# Antibody edits against a Pedobacter YdeI/OmpD-associated family protein

Target, a YdeI/OmpD-associated family protein from Pedobacter: MPEYFLDALKQDPEAMATFQNFSVSNKKEYVFWLEEAKTEATKLKRLETSIDWLAEGKTRMWKYKK

Starting Fv, with heavy (HC) and light (LC) chains each numbered sequentially: VH: QVHLVQSGAEVKKPGASVKVSCKASGYTSTDLRDHWVRQAPGQRLEWMGWIRVSHRNPRYSQKFQDRVTITRDTSASTAYMELSSLRSEDTAVYYCALGRFFILSSGLGIWGQGTMVTVSS VL: DIVMTQSPDSLAVSLGERATINCKSSQNLLYKNFGKNPLAWYQQKPGQPPKLLFYWANKRASGVPDRFSGSGSGTDFTLTISSLQAEDVAVYYCHQTGIFPPTFGGGTKVEIK

In silico complex, binder last:
């Protein structure tokens, strides 16, 4: 669990609550996506997107799952 | 250039509710949040809550959680803040403001003109 | 909630002299992985909404004069006006956005001595 992700989750209690209730698999999907970013700018944008989706109760792949 | 225009001043009796509108003119990014901040006369700025421009899921300060409702009409580019069970202590200027929700937030860069709400018996 | 403590509460400074405003956070705000402090400064004149001066503690907002500077990291932050002008008479607020809920400092009133 990256420290920067935990810090961002502290900014949004709804996102934190969603993440804490996710399965290990769903949590890993977010962490892997964030960690694979090659630039700081990409990581920050993905982090912002992650918090927005989590605050809405969405998995990392919510748009792409059937 | 985005501008925020708020509804006019209100005078209310204790126990009533007030609903303040905040209309965005110009382009509004979906990555923004509508924030509501109030300021009682001579007092500090006090954050009340936010709602995402693109979504309908508001978040509130614990202090106001039981009395505040923030909503948005996306088709009208307008956010609303309703405060119920008004008390004299709720006399304040109420601001809307736009800012990104993000650890790299640029702060609240765009503010409405403020709406004076006076609660008196 | 994160308490933001500003000092002094009020400050009287002669025209052309340095004004220094301090803001202390009850918790460390530094996001170490990004080197960013989610702290903003605002100027508010009577009858007006706040105006953003700085974000990330030290990043100048558009249109803010060079005589203003923001500095600090972690728990201690400073807004400095290097040469006070008449139009700088205002109340200044710090604002943290790193830990929910966002919280403001109590303000520092700057006046001409």
């Amino acid at each position: 669990m990256p420290e920067y992700f935990l810090d961002a989750l502290k900014q949004d209690p709804e996102a934190m609550a969603t993440f804490q209730n996710f399965s290990v698999s769903n949590k890993k999907e977010y962490v892997f996506w964030l960690e694979e970013a090659k630039t700081e700018a990409t990581k920050l944008k993905r982090l912002e997107t992650s918090i927005d989706w989590l605050a809405e109760g969405k998995t990392r792949m919510w748009k792409y799952k059937k | 250039q985005v501008h925020l225009v708020q509804s006019g001043a209100e005078v209310k009796k204790p126990g009533a509710s007030v609903k303040v509108s905040c209309k965005a003119s110009g382009y509004t990014s979906t990555d923004l949040r509508d924030h509501w901040v109030r300021q009682a006369p001579g007092q500090r700025l006090e954050w009340m809550g936010w709602i995402r421009v693109s979504h309908r899921n508001p978040r509130y300060s614990q202090k106001f959680q039981d009395r505040v409702t923030i909503t948005r009409d996306t088709s009208a580019s307008t956010a609303y803040m309703e405060l119920s069970s008004l008390r004299s202590e709720d006399t304040a200027v109420y601001y809307c403001a736009l800012g990104r929700f993000f650890i790299l937030s640029s702060g609240l860069g765009i503010w409405g003109q403020g709406t004076m709400v006076t609660v008196s018996s | 909630d994160i308490v933001m403590t500003q000092s002094p509460d009020s400050l009287a400074v002669s025209l052309g002299e340095r004004a220094t405003i301090n803001c202390k956070s009850s918790q460390n705000l530094l996001y170490k992985n990004f080197g960013k402090n989610p702290l903003a400064w605002y100027q508010q004149k009577p009858g007006q909404p706040p105006k953003l001066l700085f974000y990330w503690a030290n990043k100048r907002a558009s249109g803010v004069p060079d005589r203003f500077s923001g500095s600090g990291s972690g728990t201690d932050f400073t807004l400095t006006i290097s040469s006070l002008q008449a139009e700088d008479v205002a109340v200044y607020y710090c604002h943290q956005t790193g830990i929910f809920p966002p919280t403001f400092g109590g303000g520092t009133k700057v006046e001409i001595k």

All structures and binding effects here are computed predictions, and none has been measured.

## Design 1

Q: Does HC D31N, in CDR-H1, damage binding to the target?

A: It doesn't; predicted binding is stable. HC D31 sits near the like charge of target E48, whereas neutral N31 only grazes target D52. Removing that charge appears insufficient on its own, and the starting design remains the running best.

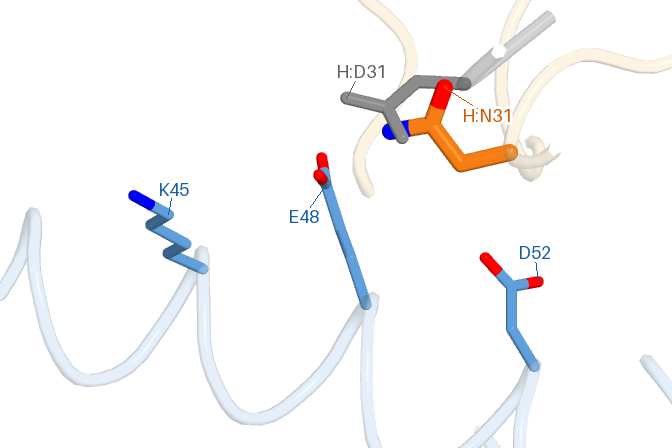
HC D31N beside target K45, E48 and D52, with the old side chain in gray, the new one in orange and the target in blue. Throughout, dashed lines are the polar contacts of just the one model drawn; the text counts only contacts that most of the models share.

## Design 2

Q: What is the expected effect of HC D31S with HC H55T?

A: Binding is expected to improve greatly, and this becomes the running best. S31 removes the charge near target E48. In CDR-H2, H55 hydrogen-bonds to target E56, while T55 bonds to E14 and rests against both glutamates. HC S54 takes over the bond to E56, HC R52 gains a salt bridge to E14, and HC R33 switches from target D52 to D12. This reorganised network may explain the gain, though neither edit is isolated.

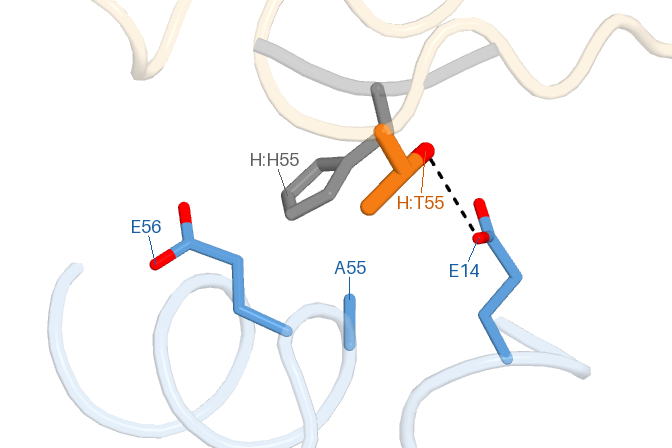
HC H55T near target E14, A55 and E56, with the old binder laid onto the new pose.

## Design 3

Q: How do HC N57G and LC N33T together affect binding?

A: Unfavourably: predicted binding suffers, and both are dropped. In CDR-H2, N57 lies against target E14 and hydrogen-bonds to it, but glycine offers only a backbone bond. HC R52 also loses target D52, and HC S54 loses E56. In CDR-L1, T33 touches target Y4 as N33 does, so a loosened CDR-H2 is the likelier, though unproven, cause.

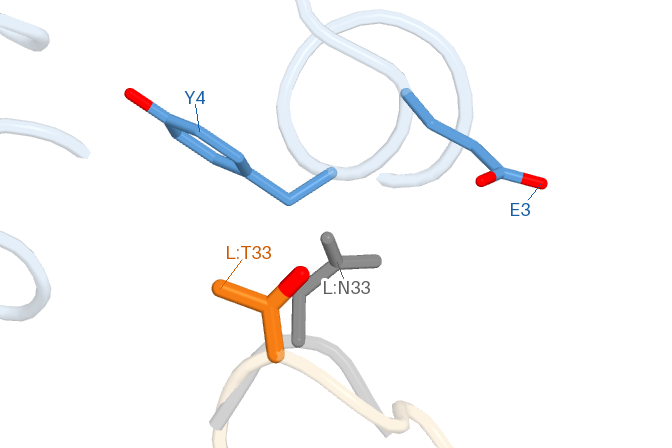
LC N33T near target E3 and Y4.

## Design 4

Q: Does LC Y31H improve affinity?

A: No, predicted affinity drops, so tyrosine stays. In CDR-L1, Y31 leans on target Y4 and D7 and hydrogen-bonds to the Y4 backbone. The shorter histidine keeps only the packing against Y4. New links from LC K32 to target E3 and LC G98 to target Q11 apparently fail to compensate.

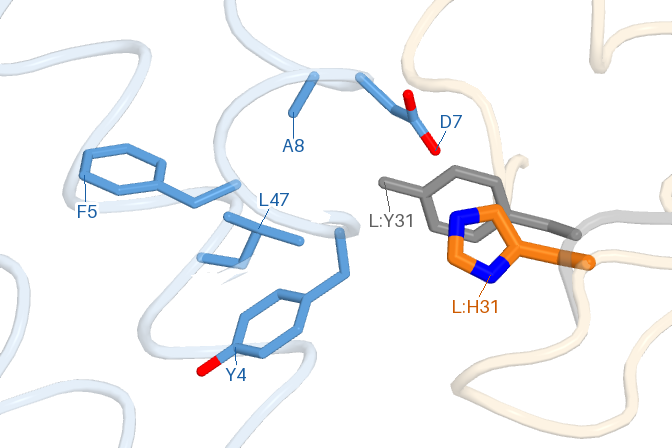
LC Y31H among target Y4, F5, D7, A8 and L47.

## Design 5

Q: Say we engineer in HC R33L and HC T55H. Gain, loss, or no real change?

A: A large predicted loss, and neither is kept. Leucine at CDR-H1 position 33 gives up the salt bridge to target D12 and finds no stable partner. H55 still touches target E14 and E56, but trades the hydrogen bond to E14 for one to the A55 backbone. HC S54 loses its bond to E56 too. Either edit could be responsible.

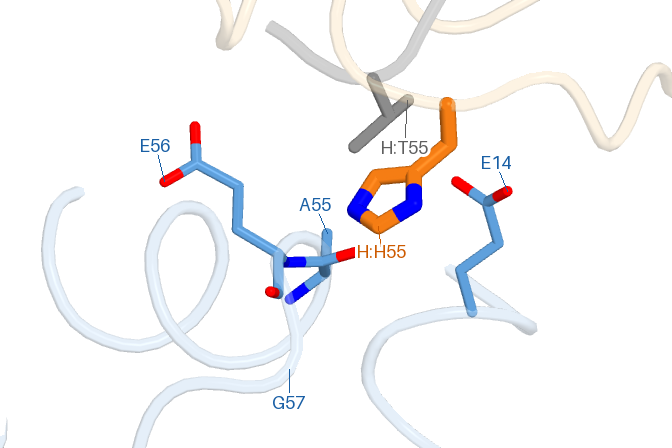
HC T55H near target E14, A55, E56 and G57.

## Design 6

Q: Does HC N57D outperform the running best?

A: No; it is predicted to underperform badly, so N57 stays. Asparagine can donate a hydrogen bond to target E14. Aspartate has nearly the same shape, but replaces that donor with a negative charge beside the glutamate. Repulsion and the missing bond probably account for the result.

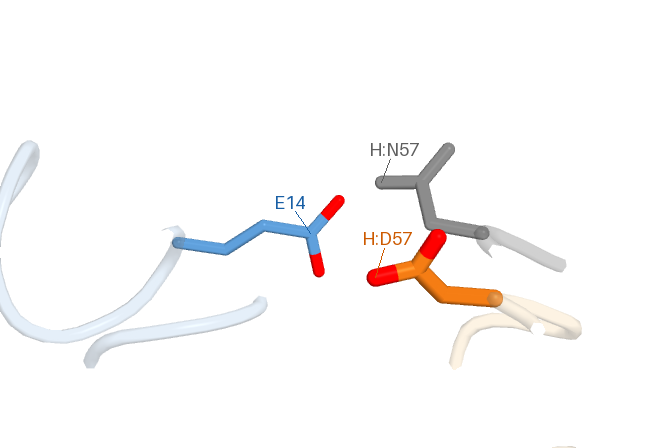
HC N57D beside target E14.

## Design 7

Q: Does HC L104W, in CDR-H3, harm binding?

A: It doesn't; predicted binding improves, making this the running best. Leucine contacts target L44, whereas tryptophan spreads over L47, E48 and I51 on the same helix. HC F102 also gains contact with target D7. Broader coverage of this largely hydrophobic patch seems to outweigh the hydrogen bonds lost from HC S54 and LC Y31.

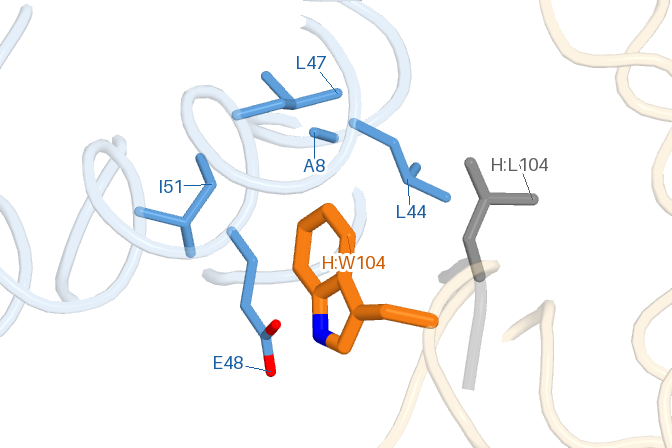
HC L104W among target A8, L44, L47, E48 and I51.

## Design 8

Q: What should we expect from HC T55D with HC I103E?

A: Binding is expected to diminish sharply, and both are discarded. The complex cannot be placed reliably, so the new contacts are unknown. In the running best, T55 sits against target E14 and E56, and I103 in CDR-H3 against target L44. An acid plausibly suits neither the glutamates nor the leucine.

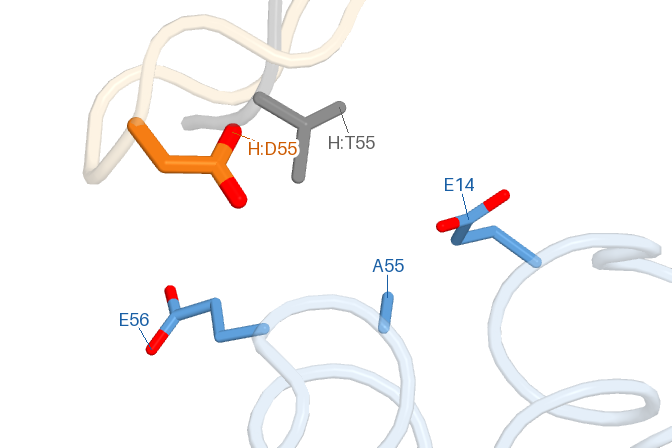
HC T55D near target E14, A55 and E56.

## Design 9

Q: How would you characterise the effect of HC F102L?

A: Strongly unfavourable in the prediction, so F102 stays. This CDR-H3 ring lies across target D7, A8 and Q11, while leucine reaches only the latter two. Both side chains are hydrophobic, which suggests that the ring's size and flat shape matter here.

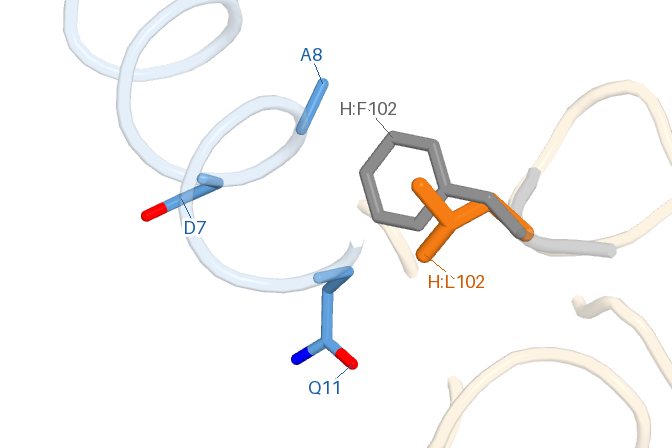
HC F102L against target D7, A8 and Q11.

## Design 10

Q: Is affinity higher with HC S31D and HC F101N?

A: No, modelled affinity falls, and the running best stands. D31 restores a negative charge near target E48. In CDR-H3, F101 only brushes target Q11, while N101 hydrogen-bonds to target D52. However, HC F102 leaves target D7, A8 and Q11 for L47 and E48. That shift may cost more than the new bond earns.

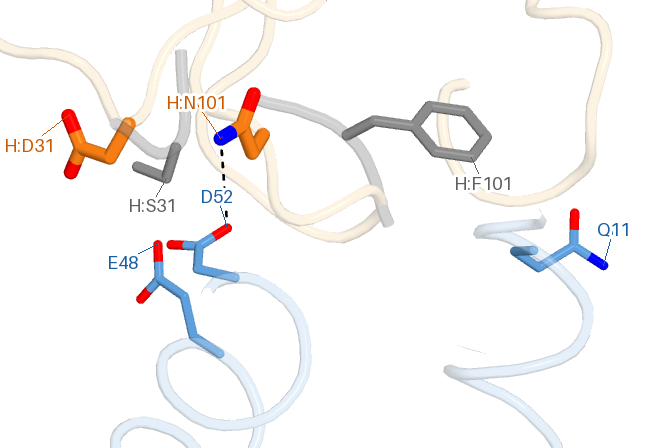
HC S31D and HC F101N with target Q11, E48 and D52.

## Design 11

Q: Suppose we introduce HC R59S in CDR-H2. Gain, loss, or little change?

A: A large computed loss, so arginine stays. R59 rests on target P13, and the short serine makes no lasting contact. Reach may matter, as may positive charge near this acidic surface, although R59 forms no salt bridge in the running best.

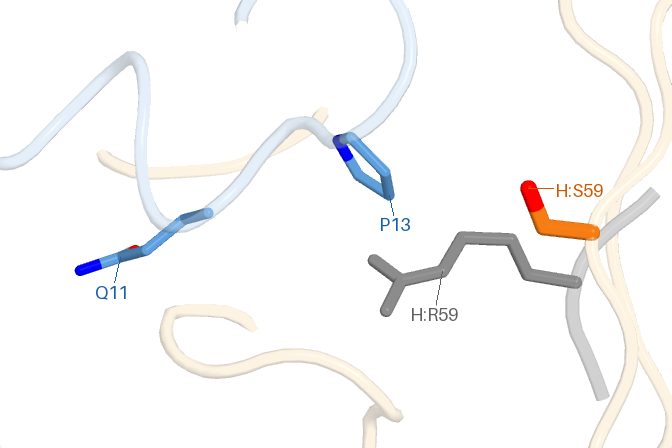
HC R59S near target Q11 and P13.

## Design 12

Q: Does HC R59I beat the running best?

A: No; it is predicted to fall far short and is set aside. Isoleucine also loses the contact with target P13, and HC F101 settling against target Q11 does not rescue it. Hydrophobic bulk seems a poor substitute for arginine's long, charged side chain.

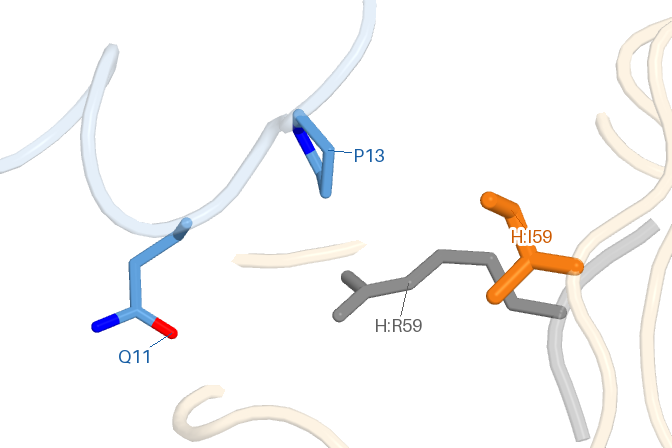
HC R59I near target Q11 and P13.

## Design 13

Q: Do HC T55E, HC R59L and HC F101L together weaken binding?

A: They do; predicted binding suffers heavily, and none is kept. E55 loses threonine's contacts with target E14 and E56, perhaps through repulsion, and L101 loses the faint touch on target Q11. L59 does reach target D12 and P13, but HC R52 loses its salt bridge to E14. Touching P13 is apparently not enough in this combination.

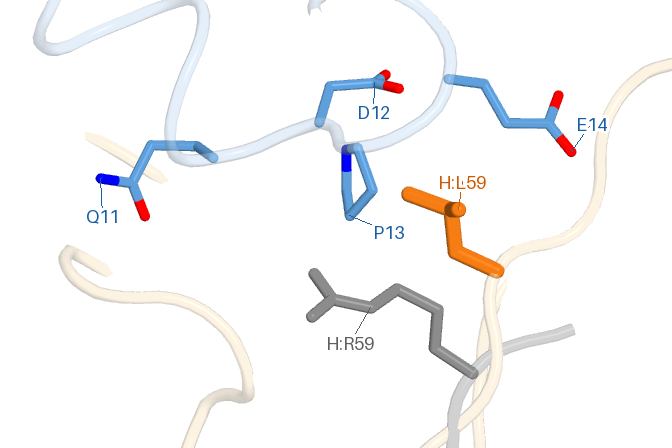
HC R59L beside target Q11, D12, P13 and E14.

## Design 14

Q: What is the likely effect of HC R100Y with LC Y31S?

A: Binding is expected to weaken greatly, so both are dropped. Tyrosine cannot reproduce the salt bridge from R100, in CDR-H3, to target E48, and serine lacks the ring that LC Y31 lays against target D7. No trustworthy pose emerges, so these explanations are tentative.

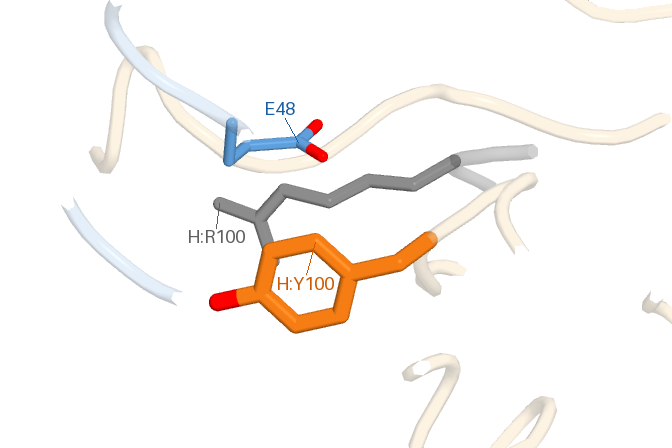
HC R100Y near target E48.

## Design 15

Q: How does binding respond to HC S31K with HC R52K?

A: Unfavourably: predicted binding declines, and the running best is unchanged. Where S31 hardly reaches the target, K31 touches E48, hydrogen-bonds to T49 and forms a salt bridge with D52. But R52 in CDR-H2 pairs with target D12, E14 and D52 and touches A55, while K52 keeps only D12. HC T55 also loses E14. Arginine's broad charged group probably organises this acidic cluster better than lysine can.

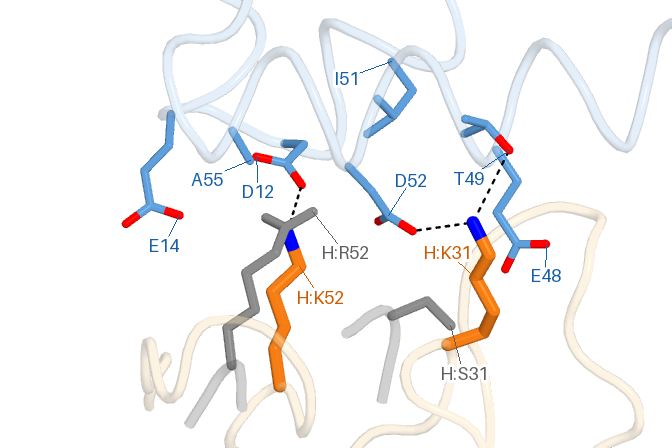
HC S31K and HC R52K among target D12, E14, E48, T49, I51, D52 and A55.

## Design 16

Q: Do HC L32Y, HC R33Y and LC G35N raise affinity?

A: Yes, predicted affinity improves, and all three are carried forward. HC position 32 and LC position 35, in CDR-H1 and CDR-L1, have no stable target contact before or after. HC Y33 only skims target D12, giving up arginine's salt bridge, which is evidently dispensable here. The contacts do not explain the gain, and no single edit can be credited.

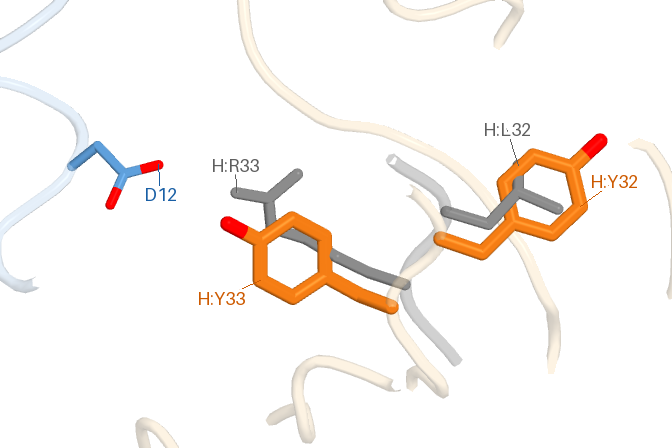
HC L32Y and HC R33Y with target D12.

## What the predictions favor

Design 16 is the overall best, predicted to bind far better than the start and with a confidently modelled interface. It carries HC D31S, L32Y, R33Y, H55T and L104W, plus LC G35N.

Final sequence: VH: QVHLVQSGAEVKKPGASVKVSCKASGYTSTSYYDHWVRQAPGQRLEWMGWIRVSTRNPRYSQKFQDRVTITRDTSASTAYMELSSLRSEDTAVYYCALGRFFIWSSGLGIWGQGTMVTVSS VL: DIVMTQSPDSLAVSLGERATINCKSSQNLLYKNFNKNPLAWYQQKPGQPPKLLFYWANKRASGVPDRFSGSGSGTDFTLTISSLQAEDVAVYYCHQTGIFPPTFGGGTKVEIK

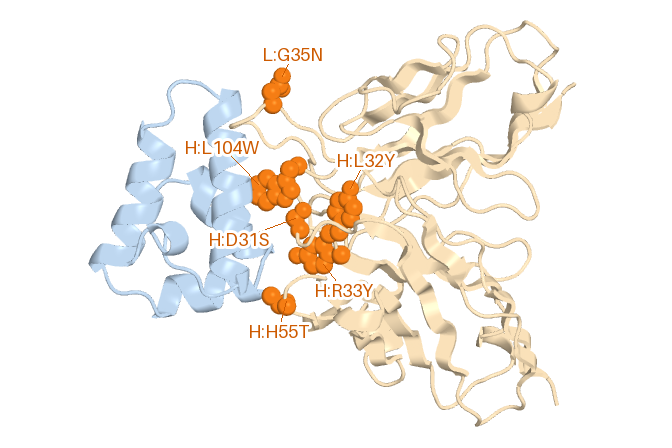
The final complex, with the target in pale blue, the binder in pale orange and side chains that differ from the start as orange spheres.

Around target D12, E14 and E56, the predictions favor positive charge and neutral hydrogen-bond donors from CDR-H2: arginine at HC 52, threonine at 55 and asparagine at 57. They also favor arginine at HC 59, against target P13, and retain HC R100 paired with target E48.

On the target's helical faces, they favor large hydrophobic side chains, especially rings. HC F102 covers target D7, A8 and Q11, HC I103 meets L44, and HC W104 covers L47, E48 and I51. LC Y31 rests on target D7, and LC F34 on Y4, K43, L44 and L47.

The predictions argue against acids facing the target's glutamates, most clearly at HC 57, against smaller side chains at HC 59, HC 102 and LC 31, and against adding a polar contact at the expense of an established network.